# Nanobody variants against PTS cellobiose porter component IIA

A glutamate projects from a helical face of the target, PTS family cellobiose porter component IIA from the Terrabacteria group, surrounded by other acids, small side chains and hydrophobic patches. The binder is a nanobody directed at this face. All structures and binding effects here are computed predictions, not experimental measurements.

Target sequence: MDGLELVAFQIISSVGTARSCYIEAIQEAKNGNFDTAHSLIKEGEENYVTGHHAHAELIQKEANEENIPFSLILMHAEDQLMSAEAFKIIAEEFIEIHQQLQQ

Starting nanobody: QLQLVESGGGLVQAGGSMRLSCAASGTGPIFSMGWHRQAPGKQRELVARIRGTKALYDDSVKGRFTISRDNTKNTVYLQMNSLKVEDTAVYYCAAFVVDPGGFMSGYYYWGQGTQVTVSS

Predicted structure:
Amino acid sequence: MDGLELVAFQIISSVGTARSCYIEAIQEAKNGNFDTAHSLIKEGEENYVTGHHAHAELIQKEANEENIPFSLILMHAEDQLMSAEAFKIIAEEFIEIHQQLQQ
Amino acid sequence: QLQLVESGGGLVQAGGSMRLSCAASGTGPIFSMGWHRQAPGKQRELVARIRGTKALYDDSVKGRFTISRDNTKNTVYLQMNSLKVEDTAVYYCAAFVVDPGGFMSGYYYWGQGTQVTVSS
Repeated sequence: MDGLELVAFQIISSVGTARSCYIEAIQEAKNGNFDTAHSLIKEGEENYVTGHHAHAELIQKEANEENIPFSLILMHAEDQLMSAEAFKIIAEEFIEIHQQLQQ
Repeated sequence: QLQLVESGGGLVQAGGSMRLSCAASGTGPIFSMGWHRQAPGKQRELVARIRGTKALYDDSVKGRFTISRDNTKNTVYLQMNSLKVEDTAVYYCAAFVVDPGGFMSGYYYWGQGTQVTVSS
């Protein structure tokens, strides 16, 4: 596995974990476990930062005119990063909604 | 698909200890495992949850309960010490499974529950 593929797998692992934490947070919020839901958001953020940092380094390399070859695994890393960002926002909104419904 | 089998529940006196176990069988990538409990007239609430080596505990059980996981057996354990009457509930094993093949969605699978009764 070359260096770019290893970085792509690291991004996928980190942000995939983050996204799964955010989805789990939504499920806990549905059950009224709001403190747990917030803890899961925090766990997700910790994992997201690792993947986001690795991705930002790739963007900087391309901006410095280093060749970043196209690959399906890198494309998958991109889609997981974007999905994790979206699911954080979605999870935070669902926590708020369920808190209001419990009042 | 995934089946969860709890064991270890029963009657115990306040101040005592009890250990629950939950074995997962079947297929699917388990993201996290844990225990929820439901006392009569209350909502099901998280007790403890573990992903890899990272554990989360409800504040009411911190310092008294310990969750652990044997990844080679897909088995999760809940060691319950210094039990109180308010710990009386049906305890459910839970596994959060993520979809590995397409859209990353997740579902809880639940065990049948095991009664834990703490008498004074």

Numbering is sequential along each chain and follows no antibody scheme. The glutamate is target Glu24, which initially meets binder Ser32, Arg49, Phe96 and Tyr108. Each design is built on and compared with the reference, the best design up to that point.

## Ala55Thr + Gly101Leu

With Ala55Thr + Gly101Leu, binding is expected to increase over the starting design. Position 55 in CDR2 has no stable target contact before or after, while Leu101 in CDR3 now grazes target His76 and Gln80. Binder Arg49 and Val98 gain packing against target Glu24 and Ser20 respectively, and binder Arg51 leaves target Thr17. Neither mutation can be credited alone, and both enter the reference.

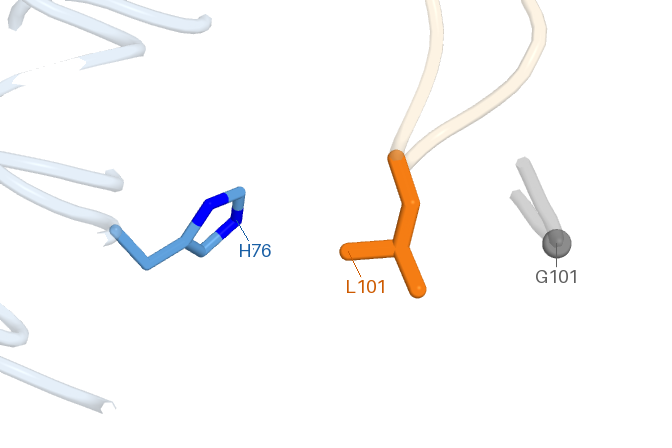
Gly101Leu near target His76, with the old binder overlaid on the new pose, the old side chain gray, the new one orange and the target blue. Dashes in these pictures mark polar contacts in a single prediction; only those that persist from model to model count as bonds in the text.

## Phe31Ser

Phe31Ser appears highly detrimental to predicted binding. In CDR1, Phe31 lies across target Thr17, Ser20 and Cys21, whose small side chains leave room for a ring. Serine probably cannot cover that surface, and the variant has no reliable pose.

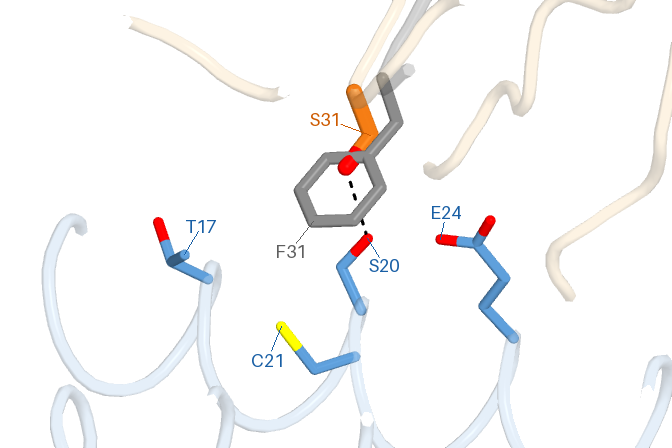
Phe31Ser beside target Thr17, Ser20, Cys21 and Glu24.

## Val98Ala

Once Val98Ala is introduced, the nanobody is predicted to bind more tightly. The CDR3 valine rests against target Ser20, which alanine only brushes. Binder Phe96 also loses its packing with target Gln27, and binder Gly102 its backbone hydrogen bond to target Arg19. These losses do not explain the gain, but Ala98 joins the reference.

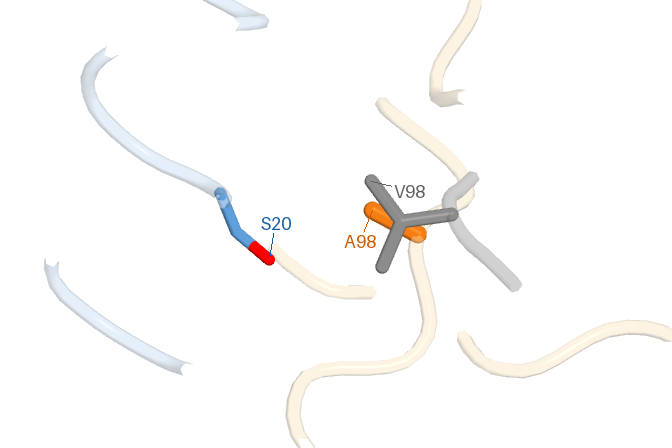
Val98Ala beside target Ser20.

## Phe31Pro

If we introduce Phe31Pro, we see far looser modelled binding. The aromatic cover over target Thr17, Ser20 and Cys21 is removed, and the binder cannot be placed with confidence. Proline's compact ring probably lacks the reach and may also distort CDR1.

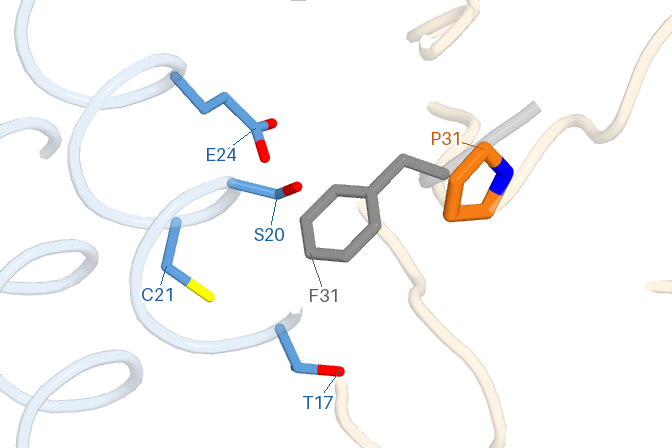
Phe31Pro overlaid on the reference pose, with target Thr17, Ser20, Cys21 and Glu24.

## Arg49Lys + Gly102Tyr

With Arg49Lys + Gly102Tyr, binding is expected to fall sharply. Arg49 in CDR2 forms salt bridges with target Glu24 and Glu43 and packs against Glu24 and Leu40, while Gly102 in CDR3 skims target Arg19 and Gln80. No dependable pose remains. Lysine may not span the acids as arginine's broad guanidinium does, or tyrosine may crowd the loop.

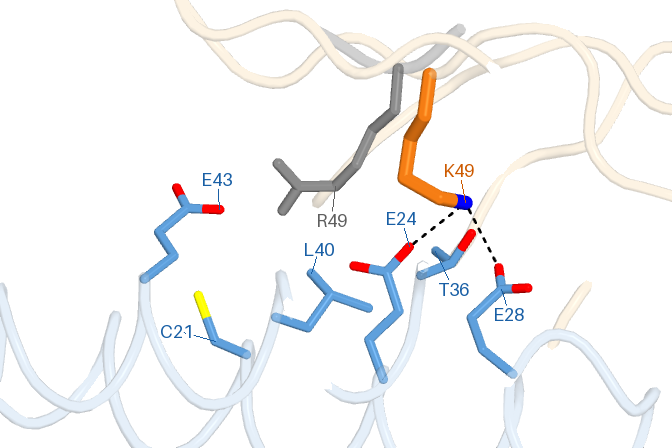
Arg49Lys among target Glu24, Glu28, Leu40 and Glu43.

## Arg49Ser

Arg49Ser appears severely detrimental to computed binding. Serine has neither the charge to pair with target Glu24 and Glu43 nor the length to lie along Leu40, which plausibly explains why the pose becomes uncertain. Here the loss is traceable to position 49 alone.

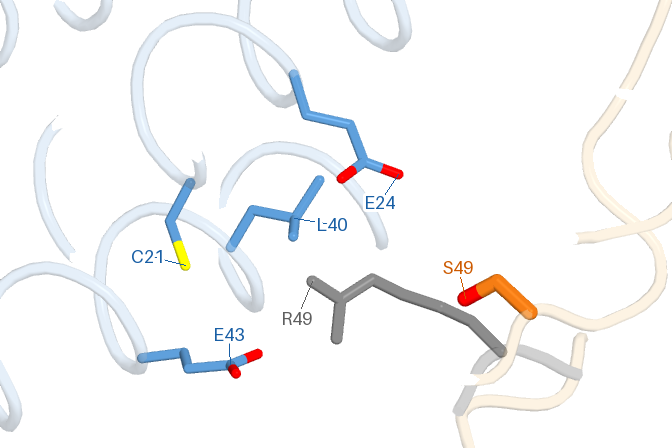
Arg49Ser with target Cys21, Glu24, Leu40 and Glu43.

## Phe31Tyr

Once Phe31Tyr is introduced, the nanobody becomes a much weaker binder in prediction. The ring that covers target Thr17, Ser20 and Cys21 is retained, yet no trustworthy pose emerges. The added hydroxyl may not fit, or may be costly to bury.

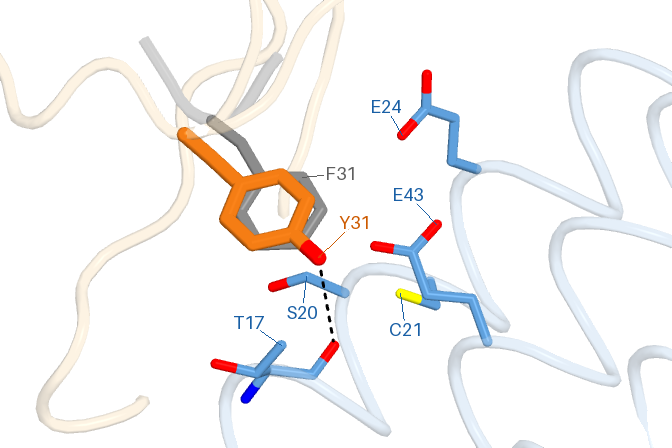
Phe31Tyr with target Thr17, Ser20, Cys21, Glu24 and Glu43.

## Phe31Asn

If we introduce Phe31Asn, predicted binding loosens greatly. A short polar amide replaces the ring over target Thr17, Ser20 and Cys21, leaving the pose unresolved. Together with serine, proline and tyrosine, this suggests that the patch selects for both phenylalanine's shape and its nonpolar character.

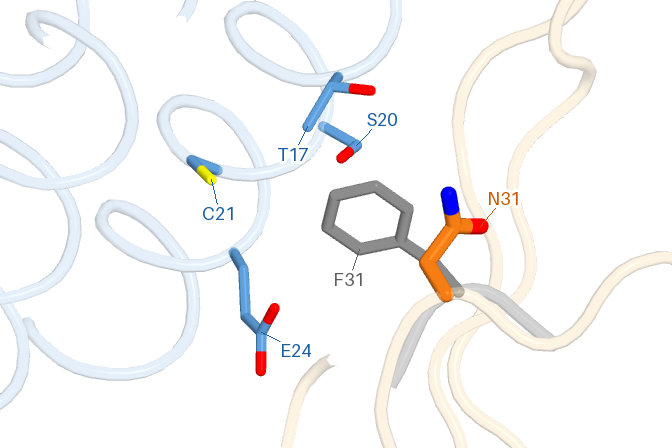
Phe31Asn beside target Thr17, Ser20, Cys21 and Glu24.

## Pro100Arg

With Pro100Arg, binding is expected to stay about level. This CDR3 position loses its packing against target Gly16 but keeps a hydrogen bond to target Gln80. That bond uses the backbone, which may explain the tolerance. The reference keeps proline.

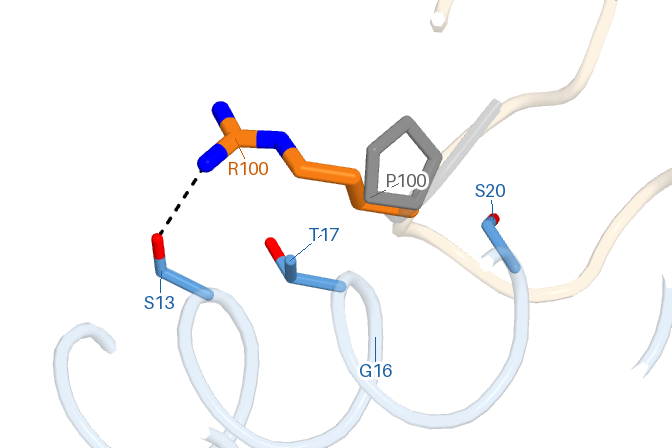
Pro100Arg near target Ser13, Gly16, Thr17 and Ser20.

## Leu101Asp

Leu101Asp appears inconsequential for modelled binding. In the current reference, Leu101 leans on target Ile12 and makes a backbone hydrogen bond to target His76. Aspartate holds no lasting contact, suggesting that these interactions contribute little. Leucine stays.

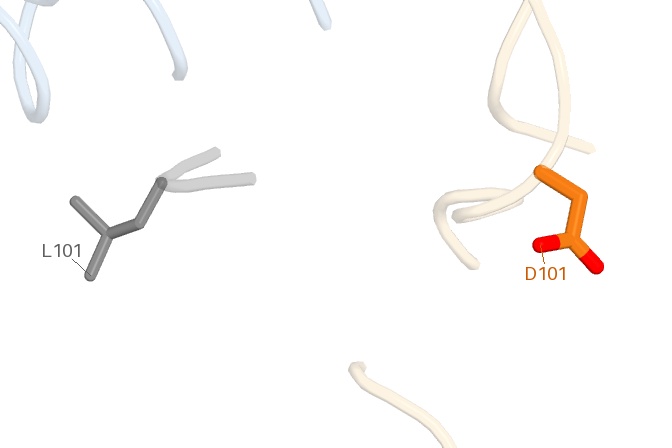
Leu101Asp, with the old binder overlaid on the new pose and no target residue close enough to draw.

## Arg51Asp + Lys54Ser

Once Arg51Asp + Lys54Ser is introduced, the nanobody is predicted to bind far more weakly. In CDR2, Arg51 pairs with target Glu43, while Lys54 lies against Glu43 and pairs with target Glu46. The salt bridges vanish, Ser54 hardly reaches Glu43, and Asp51 puts a negative charge beside it. Lost attraction and new repulsion are likely causes, though each mutation's share is unknown.

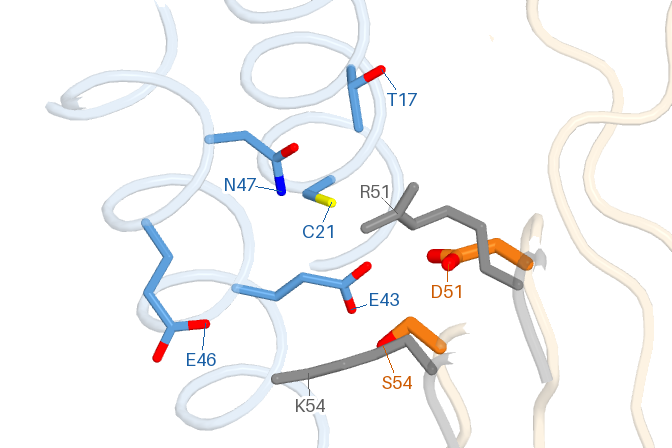
Arg51Asp + Lys54Ser near target Glu43, Glu46 and Asn47.

## Phe96Met

If we introduce Phe96Met, we see looser computed binding. Phe96 in CDR3 sits against target Ile23 and Glu24, and methionine keeps only Glu24. Binder Arg49 also loses its packing on that glutamate. Binder Met104 gains contact with target Ser20 and Ile23, and binder Gly102 a backbone hydrogen bond to target Arg19, but these apparently do not replace the flat ring.

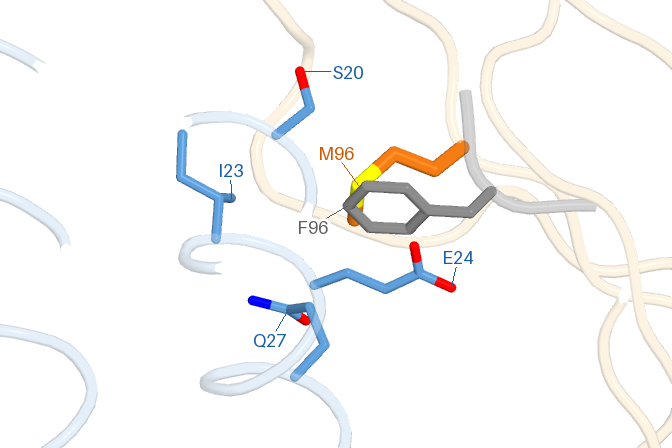
Phe96Met with target Ser20, Ile23, Glu24 and Gln27.

## Gly102Gln

With Gly102Gln, binding is expected to increase. Glycine lightly touches target Arg19 and Gln80, and glutamine only grazes Arg19. The benefit may be indirect, through the shape of CDR3: binder Pro100 gains packing with target Thr17, and binder Phe103 with target Phe87. This design becomes the reference.

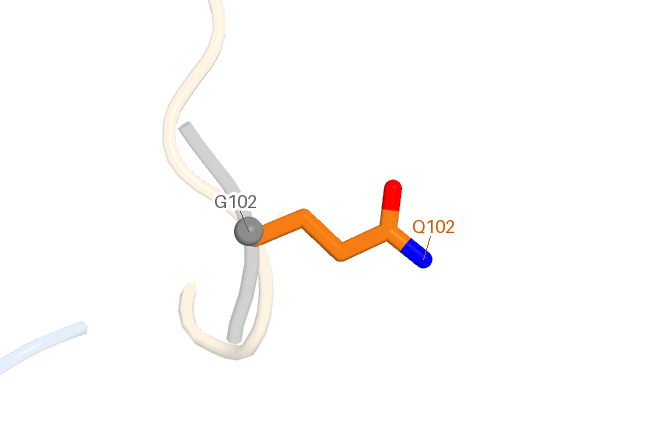
Gly102Gln, with no target residue close enough to draw.

## Phe103Pro

Phe103Pro appears to make little difference to predicted binding. Phenylalanine rests on target Arg19 and Phe87, whereas proline merely skims target Arg19 and Gln80. The Phe87 contact therefore seems dispensable, and is a doubtful explanation for the preceding gain. The reference keeps Phe103.

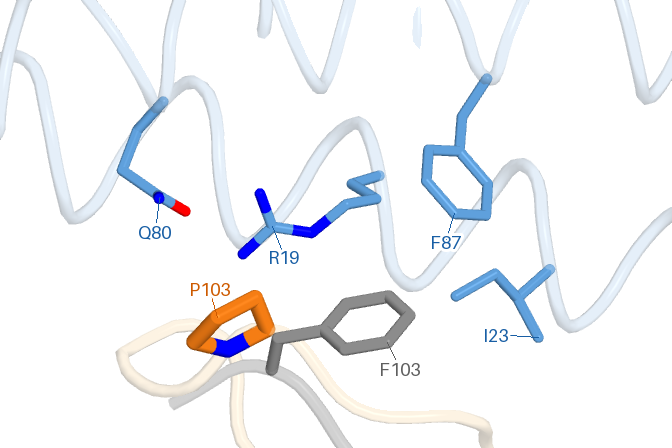
Phe103Pro with target Arg19, Ile23, Gln80 and Phe87.

## Phe96Arg

Once Phe96Arg is introduced, the modelled nanobody becomes a far weaker binder. The ring against target Ile23 and Glu24 is gone, and no convincing pose is found. Despite the nearby acid, this position seems to need nonpolar packing more than positive charge.

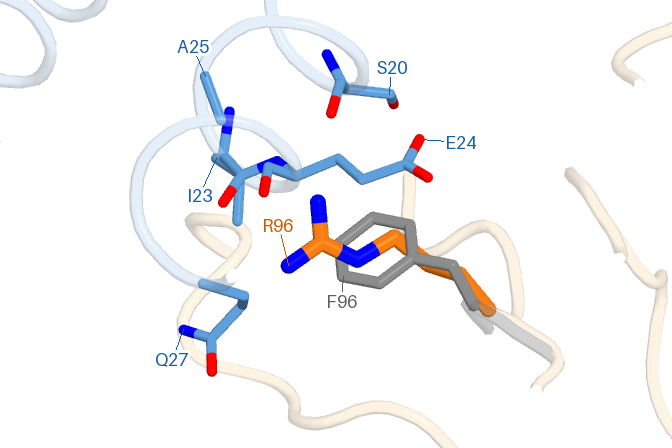
Phe96Arg overlaid on the reference pose, with target Ser20, Ile23, Glu24 and Gln27.

## Ser32Thr + Arg51Lys

If we introduce Ser32Thr + Arg51Lys, predicted binding is much looser. Ser32 in CDR1 hydrogen-bonds to target Glu24, and binder Arg51 pairs with target Glu43. Although both mutations are conservative, the variant cannot be placed reliably. Threonine's extra methyl, lysine's shorter reach or both may upset the geometry.

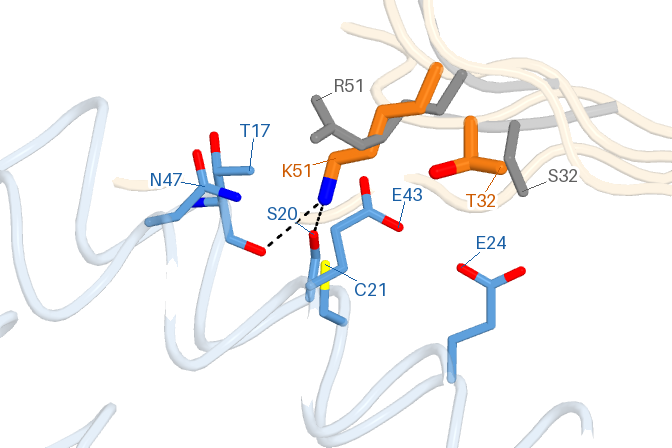
Ser32Thr + Arg51Lys near target Ser20, Cys21, Glu24 and Glu43.

## Arg51Tyr + Phe96His

With Arg51Tyr + Phe96His, binding is expected to drop steeply. The salt bridge to target Glu43 and the packing on Ile23 and Glu24 give way to a different pose. Binder Tyr51 hydrogen-bonds to target Glu5 and rests on target Phe9 and Ile73, while binder His96 hydrogen-bonds to target His76. These contacts seem a poor substitute for the original ones.

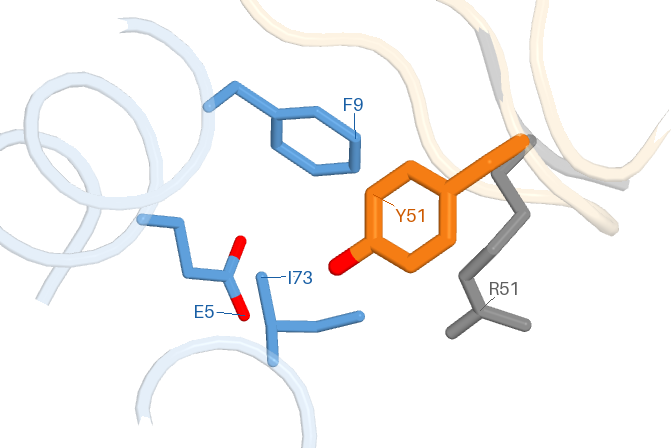
Arg51Tyr with target Glu5, Phe9 and Ile73, the old binder overlaid on the new pose.

## Ala55Thr + Val98Ala + Gly101Leu + Gly102Gln

The best design overall carries these four mutations. It is predicted to bind far better than the start, with moderate confidence in its interface.

Final sequence: QLQLVESGGGLVQAGGSMRLSCAASGTGPIFSMGWHRQAPGKQRELVARIRGTKTLYDDSVKGRFTISRDNTKNTVYLQMNSLKVEDTAVYYCAAFVADPLQFMSGYYYWGQGTQVTVSS

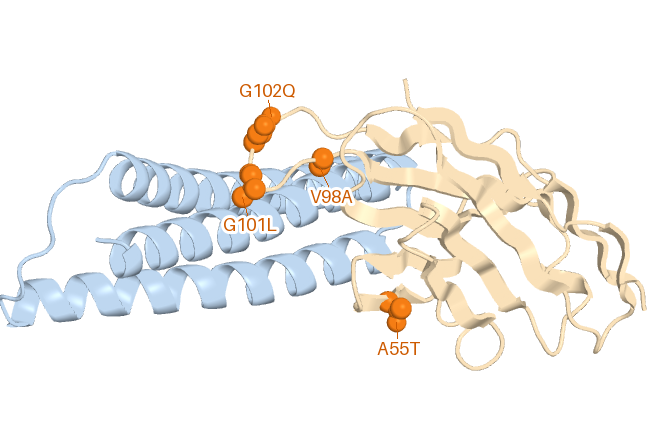
The final complex, with the target pale blue, the binder pale orange and the side chains that differ from the start as orange spheres.

## What the target wants

The predictions favor a binder that combines nonpolar rings with positive charge. Binder Phe31 covers target Thr17, Ser20 and Cys21, and binder Phe96 covers target Ile23 and Glu24. Every replacement tried for either ring fares worse. In CDR2, Arg49 bridges target Glu24 and Glu43, while Arg51 and Lys54 pair with target Glu43 and Glu46 respectively. Support for the latter two, and for a small hydrogen-bonding serine at binder position 32, comes only from combined mutations.

Binder His36 and Tyr108 hydrogen-bond to target Glu28, with Tyr108 also reaching Glu24, and binder Leu46 and Leu56 pack along target Thr36, Ser39 and Leu40. These positions are not varied here.

CDR3 offers more freedom. The predictions favor alanine at 98 and glutamine at 102, though neither makes much contact, and tolerate the changes tried at 100, 101 and 103. They argue against replacing the rings at 31 and 96, removing CDR2's positive charges, placing an acid near target Glu43, or assuming that a conservative mutation is harmless at the center of the interface.